The target was the MIP18 family-like domain-containing protein.

Target sequence: MAKVTKEQVYDAIRTVIDPEVGFNLVDLGLIYDVDIDEENNVHVKMTLSTRGCPLHQMMQQWVKEAVEKIPGVKDVTVEIVWDPPWNISMASDVVKKALGAQ

Starting nanobody, numbered sequentially rather than by an antibody scheme: QVQLVETGGGLVQAGGSLRLSCAASGNISSISVMGWFRQAPGKQRELVAAISRGGRTSYADSVKGRFTISRDNTKGSVYLQMNSLKPEDTAVYYCAAAVRRRIGYSSAYWGRGTQVTVSS

Structure prediction before any mutation:
Amino acid sequence: MAKVTKEQVYDAIRTVIDPEVGFNLVDLGLIYDVDIDEENNVHVKMTLSTRGCPLHQMMQQWVKEAVEKIPGVKDVTVEIVWDPPWNISMASDVVKKALGAQ
Amino acid sequence: QVQLVETGGGLVQAGGSLRLSCAASGNISSISVMGWFRQAPGKQRELVAAISRGGRTSYADSVKGRFTISRDNTKGSVYLQMNSLKPEDTAVYYCAAAVRRRIGYSSAYWGRGTQVTVSS
Repeated sequence: MAKVTKEQVYDAIRTVIDPEVGFNLVDLGLIYDVDIDEENNVHVKMTLSTRGCPLHQMMQQWVKEAVEKIPGVKDVTVEIVWDPPWNISMASDVVKKALGAQ
Repeated sequence: QVQLVETGGGLVQAGGSLRLSCAASGNISSISVMGWFRQAPGKQRELVAAISRGGRTSYADSVKGRFTISRDNTKGSVYLQMNSLKPEDTAVYYCAAAVRRRIGYSSAYWGRGTQVTVSS
């Protein structure tokens, strides 16, 4: 079984759009870490732009589903972490311009 | 403000089907995501299914292939078709909606819940 790469995982997560702001989670800087073991189990550490709304945690499930579609992936675990707290400087230049220029 | 009212719960035998409906009222144009959560006695509330305004869906692993979520954006309604029901699906099912307030901030609204009981 071919080794799944971090690039494949990030590309899959780019299909997940934050419904609050309309940008993908990678461009928003919400993906803090991706770890893939030798058996193609994938662990994603991600955060949310705000706390308190349980429906934003649905992005956790959306990330899991997107990564599971990669051929060869076995188990996918998505962990919500809060440290460091997300801020706009973590987002890509396109996102910062769209959110900050205004 | 958004108010959510669930209907369609009840008692059903294992293998049966139910369709839950959730009607939203108030400022429904601001709803970005709607979904269903459930809580069985002694367990934490868990996500069952969600659907965004754009139609992207998400399902808990335990219900994939058996449950289907759908949405009518013009009415602000969300539906959960539950097929091949199992006793472990017994729970109070809650409709929830996320409302975008501004960049980086949204609010969640919850319905009162509807009981689903699946007997063997």

All structures and binding effects described here were computed, and none was measured.

## Mutant 1: A108D

The A108D edit, in CDR3, was modeled and appeared to impair binding. Neither the starting nanobody nor the mutant settled into a reliable position on the target, so no contact could explain the effect of adding a negative charge. The starting sequence remained the baseline.

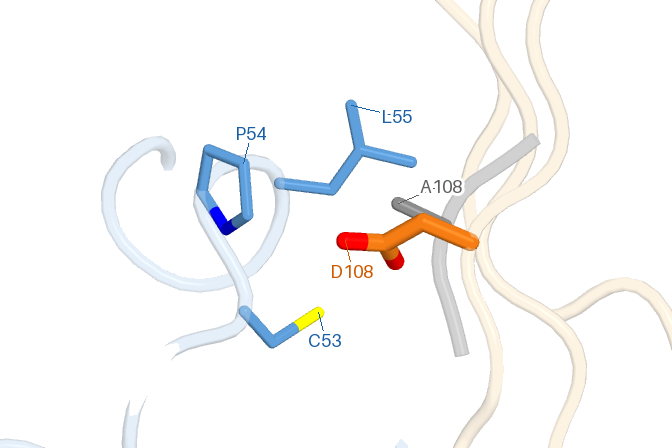
Binder edit A108D with target Cys53, Pro54 and Leu55, showing the old side chain in gray, the new in orange and the target's residues in blue. The close-ups each come from a single predicted structure, whose polar contacts are dashed; the text follows the consensus of the predictions, so the two can differ.

## Mutant 2: T57L/Y59W/Y105G

Of the baseline and the T57L/Y59W/Y105G mutant, the better predicted binder was the baseline. The edits enlarged two CDR2 side chains and removed an aromatic ring from CDR3. Placement on the target stayed uncertain, and no single edit could be blamed.

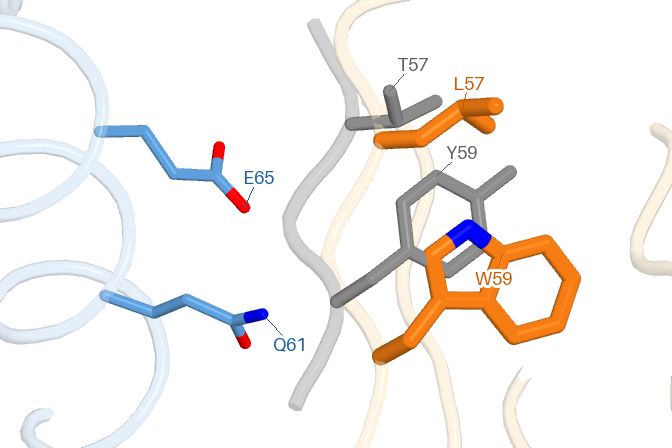
Binder edits T57L/Y59W with target Gln61 and Glu65.

## Mutant 3: A98L

Within CDR3, the A98L edit decreased predicted affinity. It replaced a methyl group with a larger, branched hydrocarbon, but neither version had a dependable bound structure to show why this mattered. Ala98 was retained.

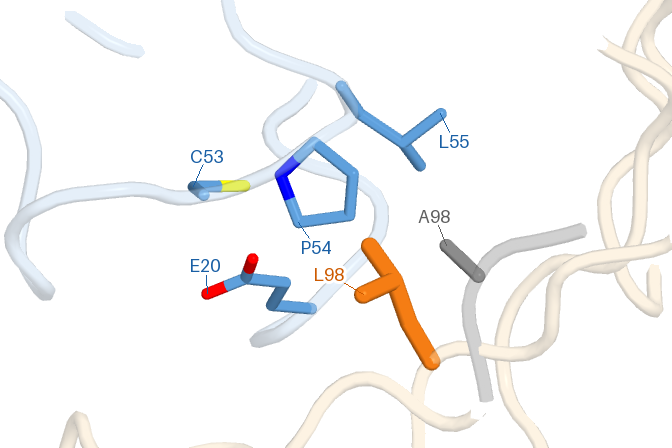
Binder edit A98L with target Glu20, Cys53, Pro54 and Leu55.

## Mutant 4: V33L

V33L, in CDR1, appeared beneficial to predicted binding. The nanobody now took up a well-defined position, with its Leu33 resting against target Pro19, Leu55, His56 and Met58. Leucine reaches one carbon farther than valine, which may have let it fill this largely nonpolar patch and anchor the complex. The mutant became the baseline.

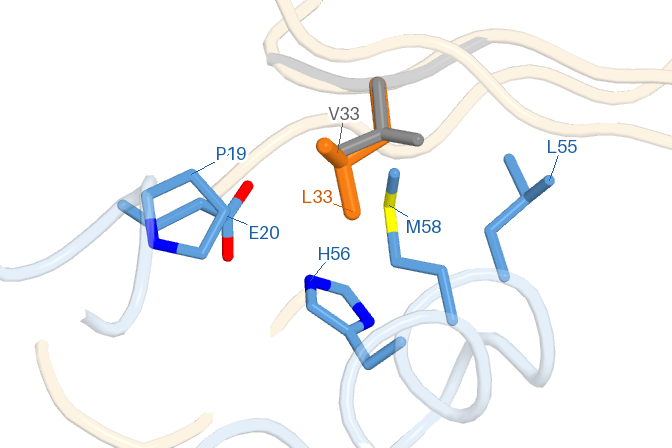
Binder edit V33L with target Pro19, Glu20, Leu55, His56 and Met58, the old binder laid onto the new pose.

## Mutant 5: S52K/G104R/Y105Q

When S52K/G104R/Y105Q was introduced, the predicted verdict was severe impairment. In the baseline, Ser52 of CDR2 lay against target Pro19. In CDR3, Gly104 formed backbone-to-backbone hydrogen bonds with target Ser49 and Arg51, and Tyr105 leaned on that same arginine.

The mutant had no dependable binding mode and was dropped. Long, positive side chains may have crowded sites previously held by small residues, although the three edits could not be separated.

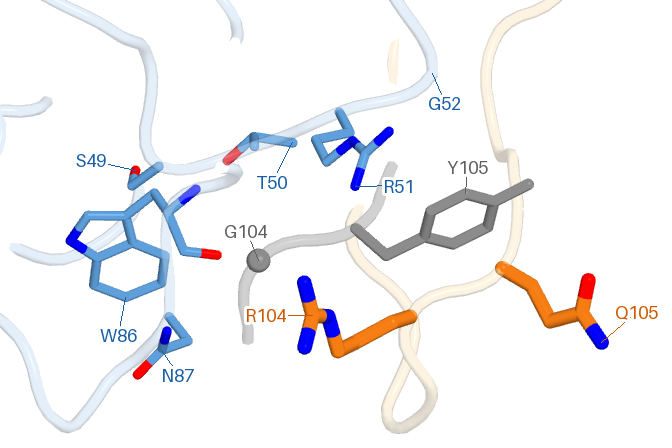
Binder edits G104R/Y105Q with target Ser49, Thr50, Arg51, Gly52, Trp86 and Asn87, the mutant laid onto the earlier design's pose.

## Mutant 6: R100Y

Modeling R100Y, in CDR3, suggested greatly enhanced binding. Arg100 had only grazed target Glu20, whereas Tyr100 lay against both Glu20 and Val21. Binder Leu33 traded its contact with target His56 for one with Glu20, and binder Ile103 reached target Val21 and Ile88.

Arginine might seem the natural partner for glutamate, but it had formed no salt bridge. A broad aromatic ring probably covered the carbon-rich parts of this target loop better. Tyr100 joined the baseline.

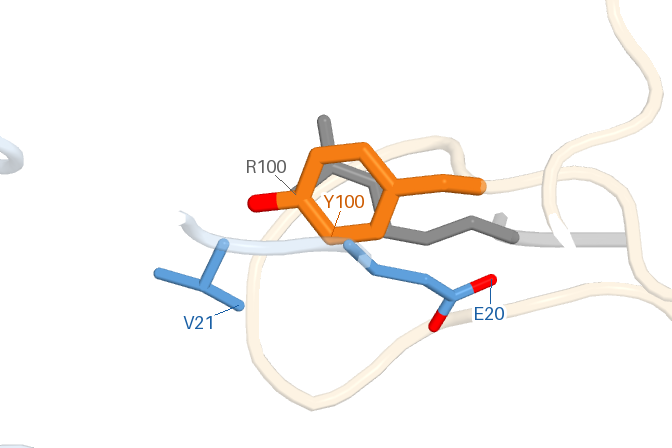
Binder edit R100Y with target Glu20 and Val21.

## Mutant 7: A108S

Between the baseline and the A108S mutant, neither was clearly the better predicted binder. Like alanine, Ser108 touched target Cys53, and it added a hydrogen bond to the backbone of target Gly52. Meanwhile, binder Ile103 lost contact with target Ile88. A new hydrogen bond can yield little when it merely replaces one to water, which may have applied here. The baseline kept Ala108.

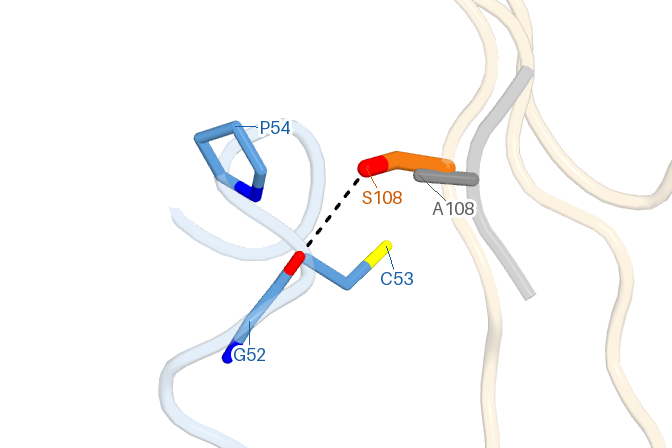
Binder edit A108S with target Gly52, Cys53 and Pro54.

## Mutant 8: G104L

The G104L edit in CDR3 sharply decreased predicted affinity. Gly104 had lightly brushed target Ser49, Thr50 and Trp86, and with leucine the nanobody could no longer be placed reliably. Together with the earlier mutant containing G104R, this suggested that the loop needed glycine's small size or its freedom to bend. Gly104 stayed.

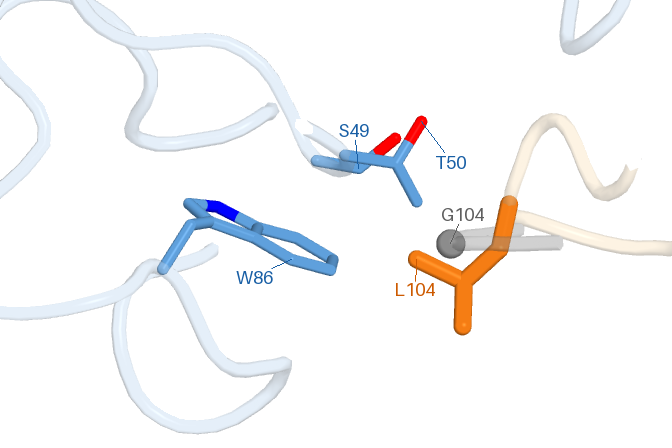
Binder edit G104L with target Ser49, Thr50 and Trp86.

## Mutant 9: S32H

S32H, in CDR1, appeared strongly detrimental to predicted binding. Ser32 had touched target Glu20 and hydrogen-bonded to it. His32 still touched Glu20 and also reached target His56, but the hydrogen bond was gone.

Binder Leu33 shifted its contact from target Glu20 to His56, binder Tyr100 lost target Val21, and binder Ser58 lost a hydrogen bond to the backbone of target Met58. The bulkier ring seemed to have disturbed the fit well beyond its own position, and the edit was discarded.

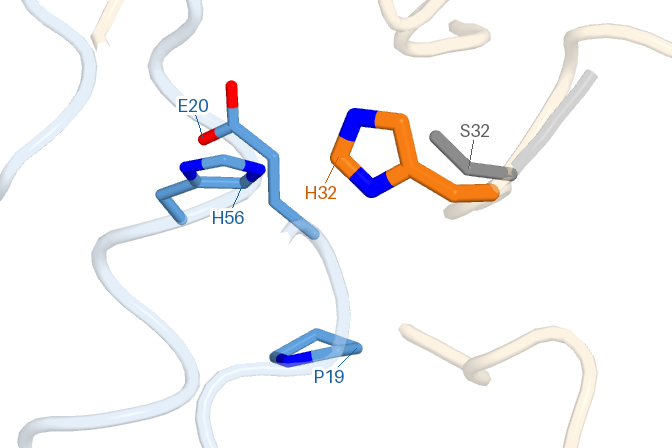
Binder edit S32H with target Pro19, Glu20 and His56.

## Mutant 10: R56L

With R56L introduced into CDR2, the computed verdict was a large impairment. Arg56 had lain against target Trp62, while the leucine mutant found no consistent placement. Arginine's long chain and flat, charged tip often suit a tryptophan ring, and a shorter, purely hydrophobic residue probably could not replace them. The baseline was unchanged.

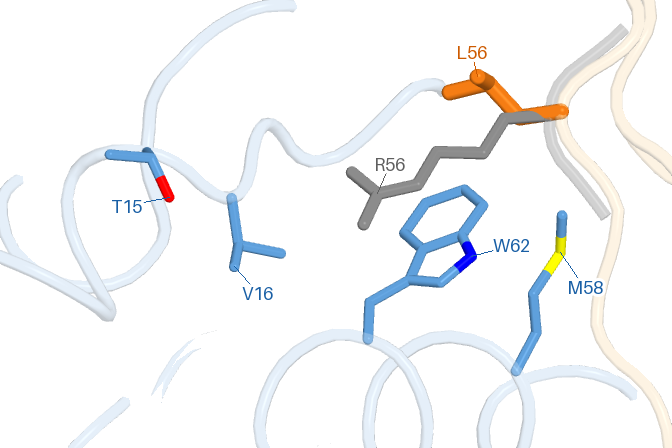
Binder edit R56L with target Thr15, Val16, Met58 and Trp62.

## Mutant 11: A98N

In the model, A98N appeared to enhance binding. Ala98 of CDR3 had made only glancing contact with target Glu20, Cys53 and Leu55. Asn98 hydrogen-bonded to Glu20 and His56 while fitting against Cys53 and Leu55. The gain came although binder Ser58 lost its bond to the target Met58 backbone and binder Ile103 lost target Ile88.

The similarly sized leucine had fared poorly here, albeit in the starting sequence, so the benefit probably came from an amide that can both donate and accept hydrogen bonds. Asn98 was carried forward.

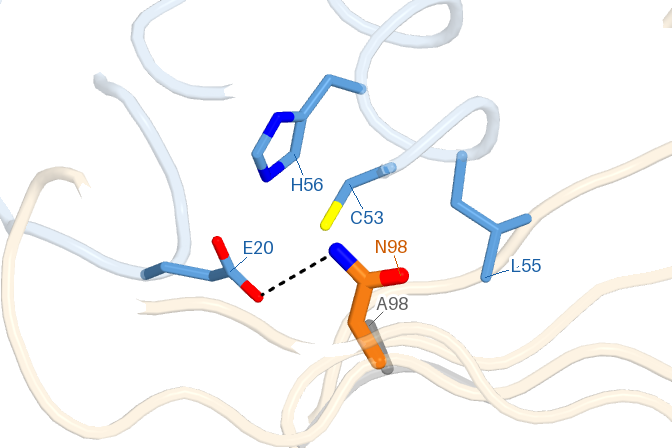
Binder edit A98N with target Glu20, Cys53, Leu55 and His56.

## Mutant 12: S52A

Comparing the baseline with the S52A mutant, the prediction favored neither. Both serine and alanine at this CDR2 position rested against target Pro19, suggesting that a small side chain sufficed and the hydroxyl contributed little. The baseline kept Ser52.

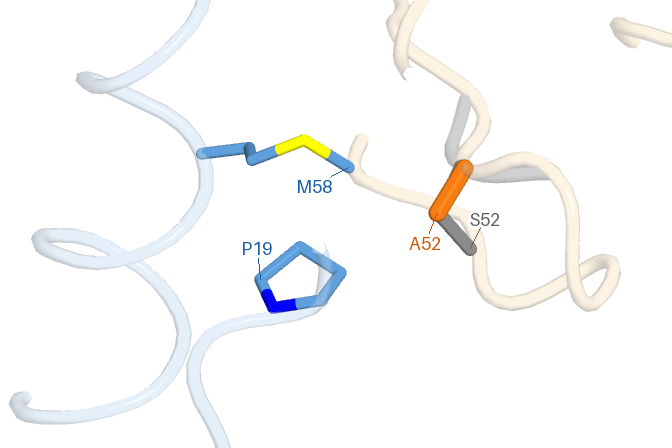
Binder edit S52A with target Pro19 and Met58.

## Mutant 13: S58A/N98A/Y100R

Together, the S58A/N98A/Y100R edits greatly decreased predicted affinity. In CDR2, Ala58 kept serine's contact with target Met58 and added Gln61. In CDR3, Ala98 gave up the hydrogen bonds to target Glu20 and His56. Arg100 touched Glu20 and bonded to its backbone, but lost target Val21. Binder Leu33 also exchanged target Glu20 for His56, and binder Ile103 lost target Trp86.

Two of these edits reversed earlier gains, which was the likeliest reason for the decline. The effect of S58A could not be judged separately, and the mutant was set aside.

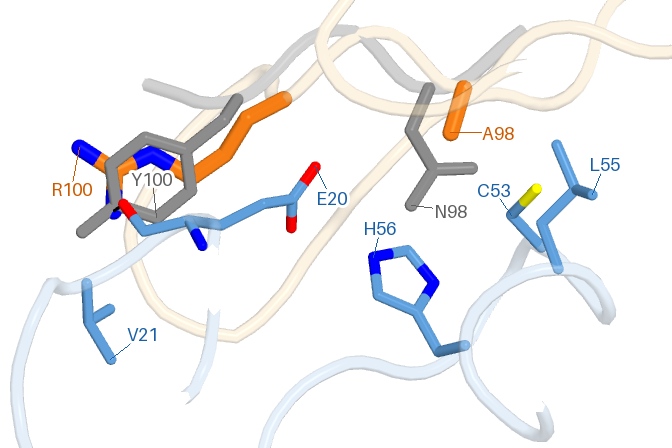
Binder edits N98A/Y100R with target Glu20, Val21, Cys53, Leu55 and His56.

## Mutant 14: S32N/L33E/N98G

S32N/L33E/N98G appeared highly detrimental to computed binding, and no well-defined complex remained. Binder Ser32 and Asn98 had both hydrogen-bonded to target Glu20, while Leu33 had nestled among target Pro19, Glu20, Leu55 and Met58.

The edits lengthened one hydrogen-bond donor, removed the other, and introduced a negative charge into a mostly hydrophobic site beside a glutamate. Any of these could have done harm, and none was kept.

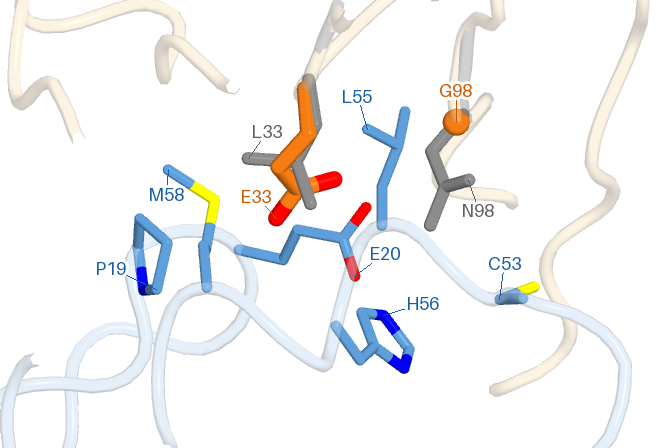
Binder edits L33E/N98G with target Pro19, Glu20, Cys53, Leu55, His56 and Met58, the mutant laid onto the earlier design's pose.

## Mutant 15: N98P

Once N98P was introduced, the predicted verdict was a major impairment, with the nanobody's position again uncertain. Proline could not supply asparagine's hydrogen bonds to target Glu20 and His56. Since alanine had supported a defined complex without them, proline's rigid ring and missing backbone NH may also have distorted the base of CDR3. Asn98 was retained.

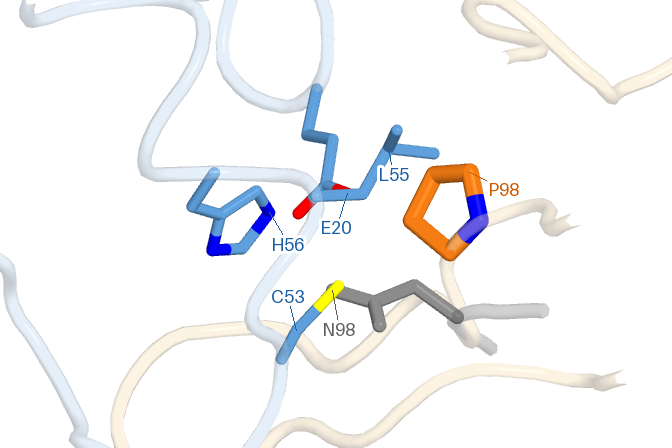
Binder edit N98P with target Glu20, Cys53, Leu55 and His56.

## Mutant 16: G54D/S58A/A108S

The G54D/S58A/A108S combination was modeled and appeared to enhance binding. CDR2 position 54 had no persistent target contact as either glycine or aspartate. Ala58 touched target Gln61 and Trp62 as well as Met58, which serine had already reached. Ser108 only skimmed target Gly52, Cys53 and Pro54, where alanine had rested on Cys53. Binder Arg56 also gained a hydrogen bond to the backbone of target Ile17.

A108S alone had made little difference earlier, so a closer fit of CDR2 was a plausible explanation, though no edit could be credited individually. All three entered the baseline.

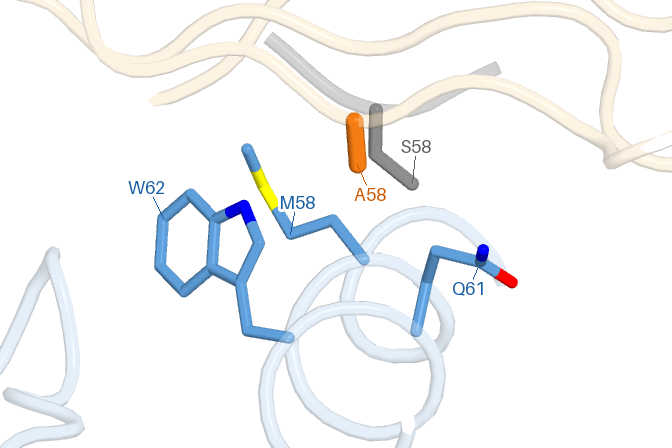
Binder edit S58A with target Met58, Gln61 and Trp62.

## Mutant 17: L33Q

Of the baseline and the L33Q mutant, the baseline was predicted to bind better. Gln33 kept leucine's contacts with target Glu20, Leu55 and Met58 but lost Pro19. Farther away, binder Ala58 lost target Trp62, and framework Asp61 lost both a hydrogen bond to target Gln61 and a salt bridge to target Lys64. A polar amide probably suited the nonpolar patch less well than leucine, which stayed.

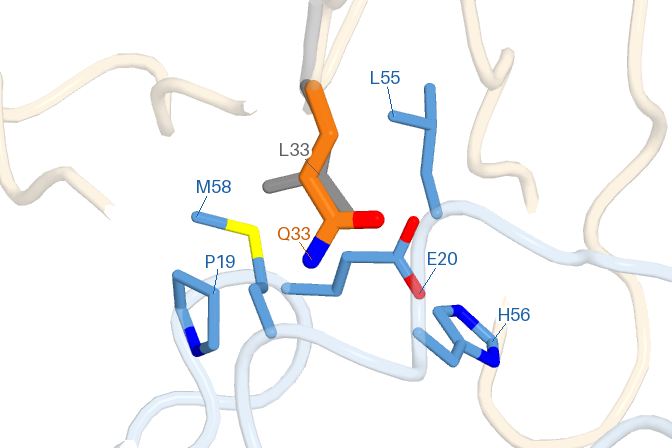
Binder edit L33Q with target Pro19, Glu20, Leu55, His56 and Met58.

## Mutant 18: S108T

The S108T edit did not appreciably alter predicted affinity, and Ser108 was kept. Thr108 rested against target Pro54, which serine had only skimmed, but binder Ala58 and Asp61 lost the same contacts as in the L33Q mutant. Either the changes offset each other or those distant contacts mattered little. The latter would point to the local fit at position 33 as the main cost of L33Q.

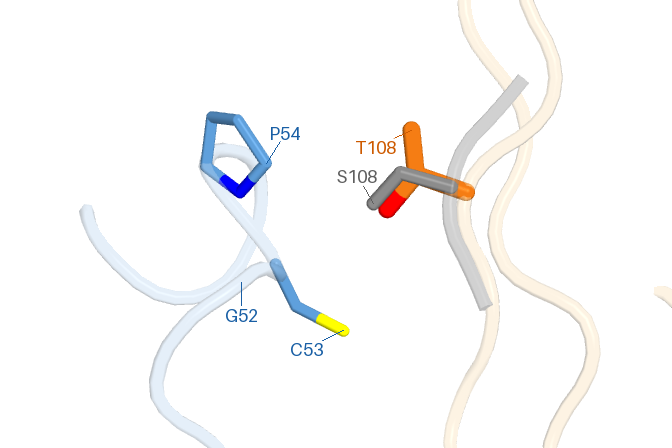
Binder edit S108T with target Gly52, Cys53 and Pro54.

## The resulting design

The best design overall was mutant 16, carrying V33L/G54D/S58A/A98N/R100Y/A108S. It was predicted to bind far better than the starting nanobody and had a well-defined interface.

Final sequence: QVQLVETGGGLVQAGGSLRLSCAASGNISSISLMGWFRQAPGKQRELVAAISRDGRTAYADSVKGRFTISRDNTKGSVYLQMNSLKPEDTAVYYCAANVYRRIGYSSSYWGRGTQVTVSS

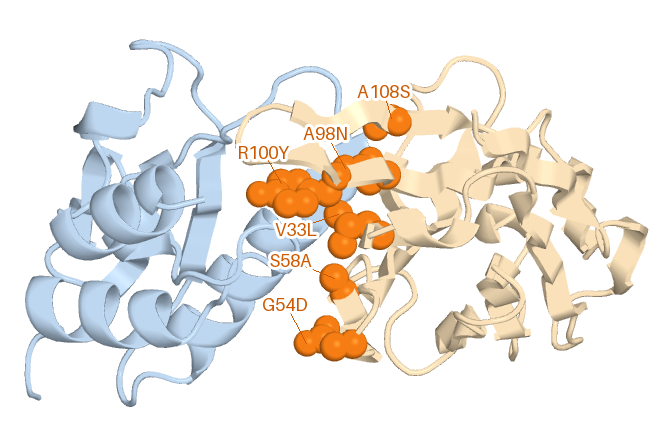
The whole final complex, with the target in pale blue, the binder in pale orange and the side chains that differ from the start as orange spheres.

## What the predictions favored

The predictions favored hydrophobic coverage of target Pro19, Leu55 and Met58, with leucine at binder position 33 outperforming valine and glutamine. Beside this patch, target Glu20 was best served by small, neutral hydrogen-bond partners: binder Ser32 and Asn98, joined in the final model by Ser106. Asn98 also bonded to target His56, and aromatic Tyr100 covered target Glu20 and Val21 better than arginine did.

On one flank, the models favored binder Arg56 against target Trp62 and near the Ile17 backbone. On the other, they favored glycine at binder position 104, whose backbone bonded to target Thr50 while neighboring Ile103 touched target Val21, Ser49, Trp86 and Leu99. Framework residues, none of them varied, completed the interface: Phe37 and Trp110 met target Pro54, and binder Asp61 and Lys64 formed salt bridges with target Lys64 and Glu65, respectively.

Binder position 52 accepted serine or alanine, and position 108 accepted alanine, serine or threonine, though aspartate there fared worse in the starting sequence. The predictions argued against bulky side chains at binder positions 32 and 104, polar ones at 33, leucine at 56, and proline or leucine at 98.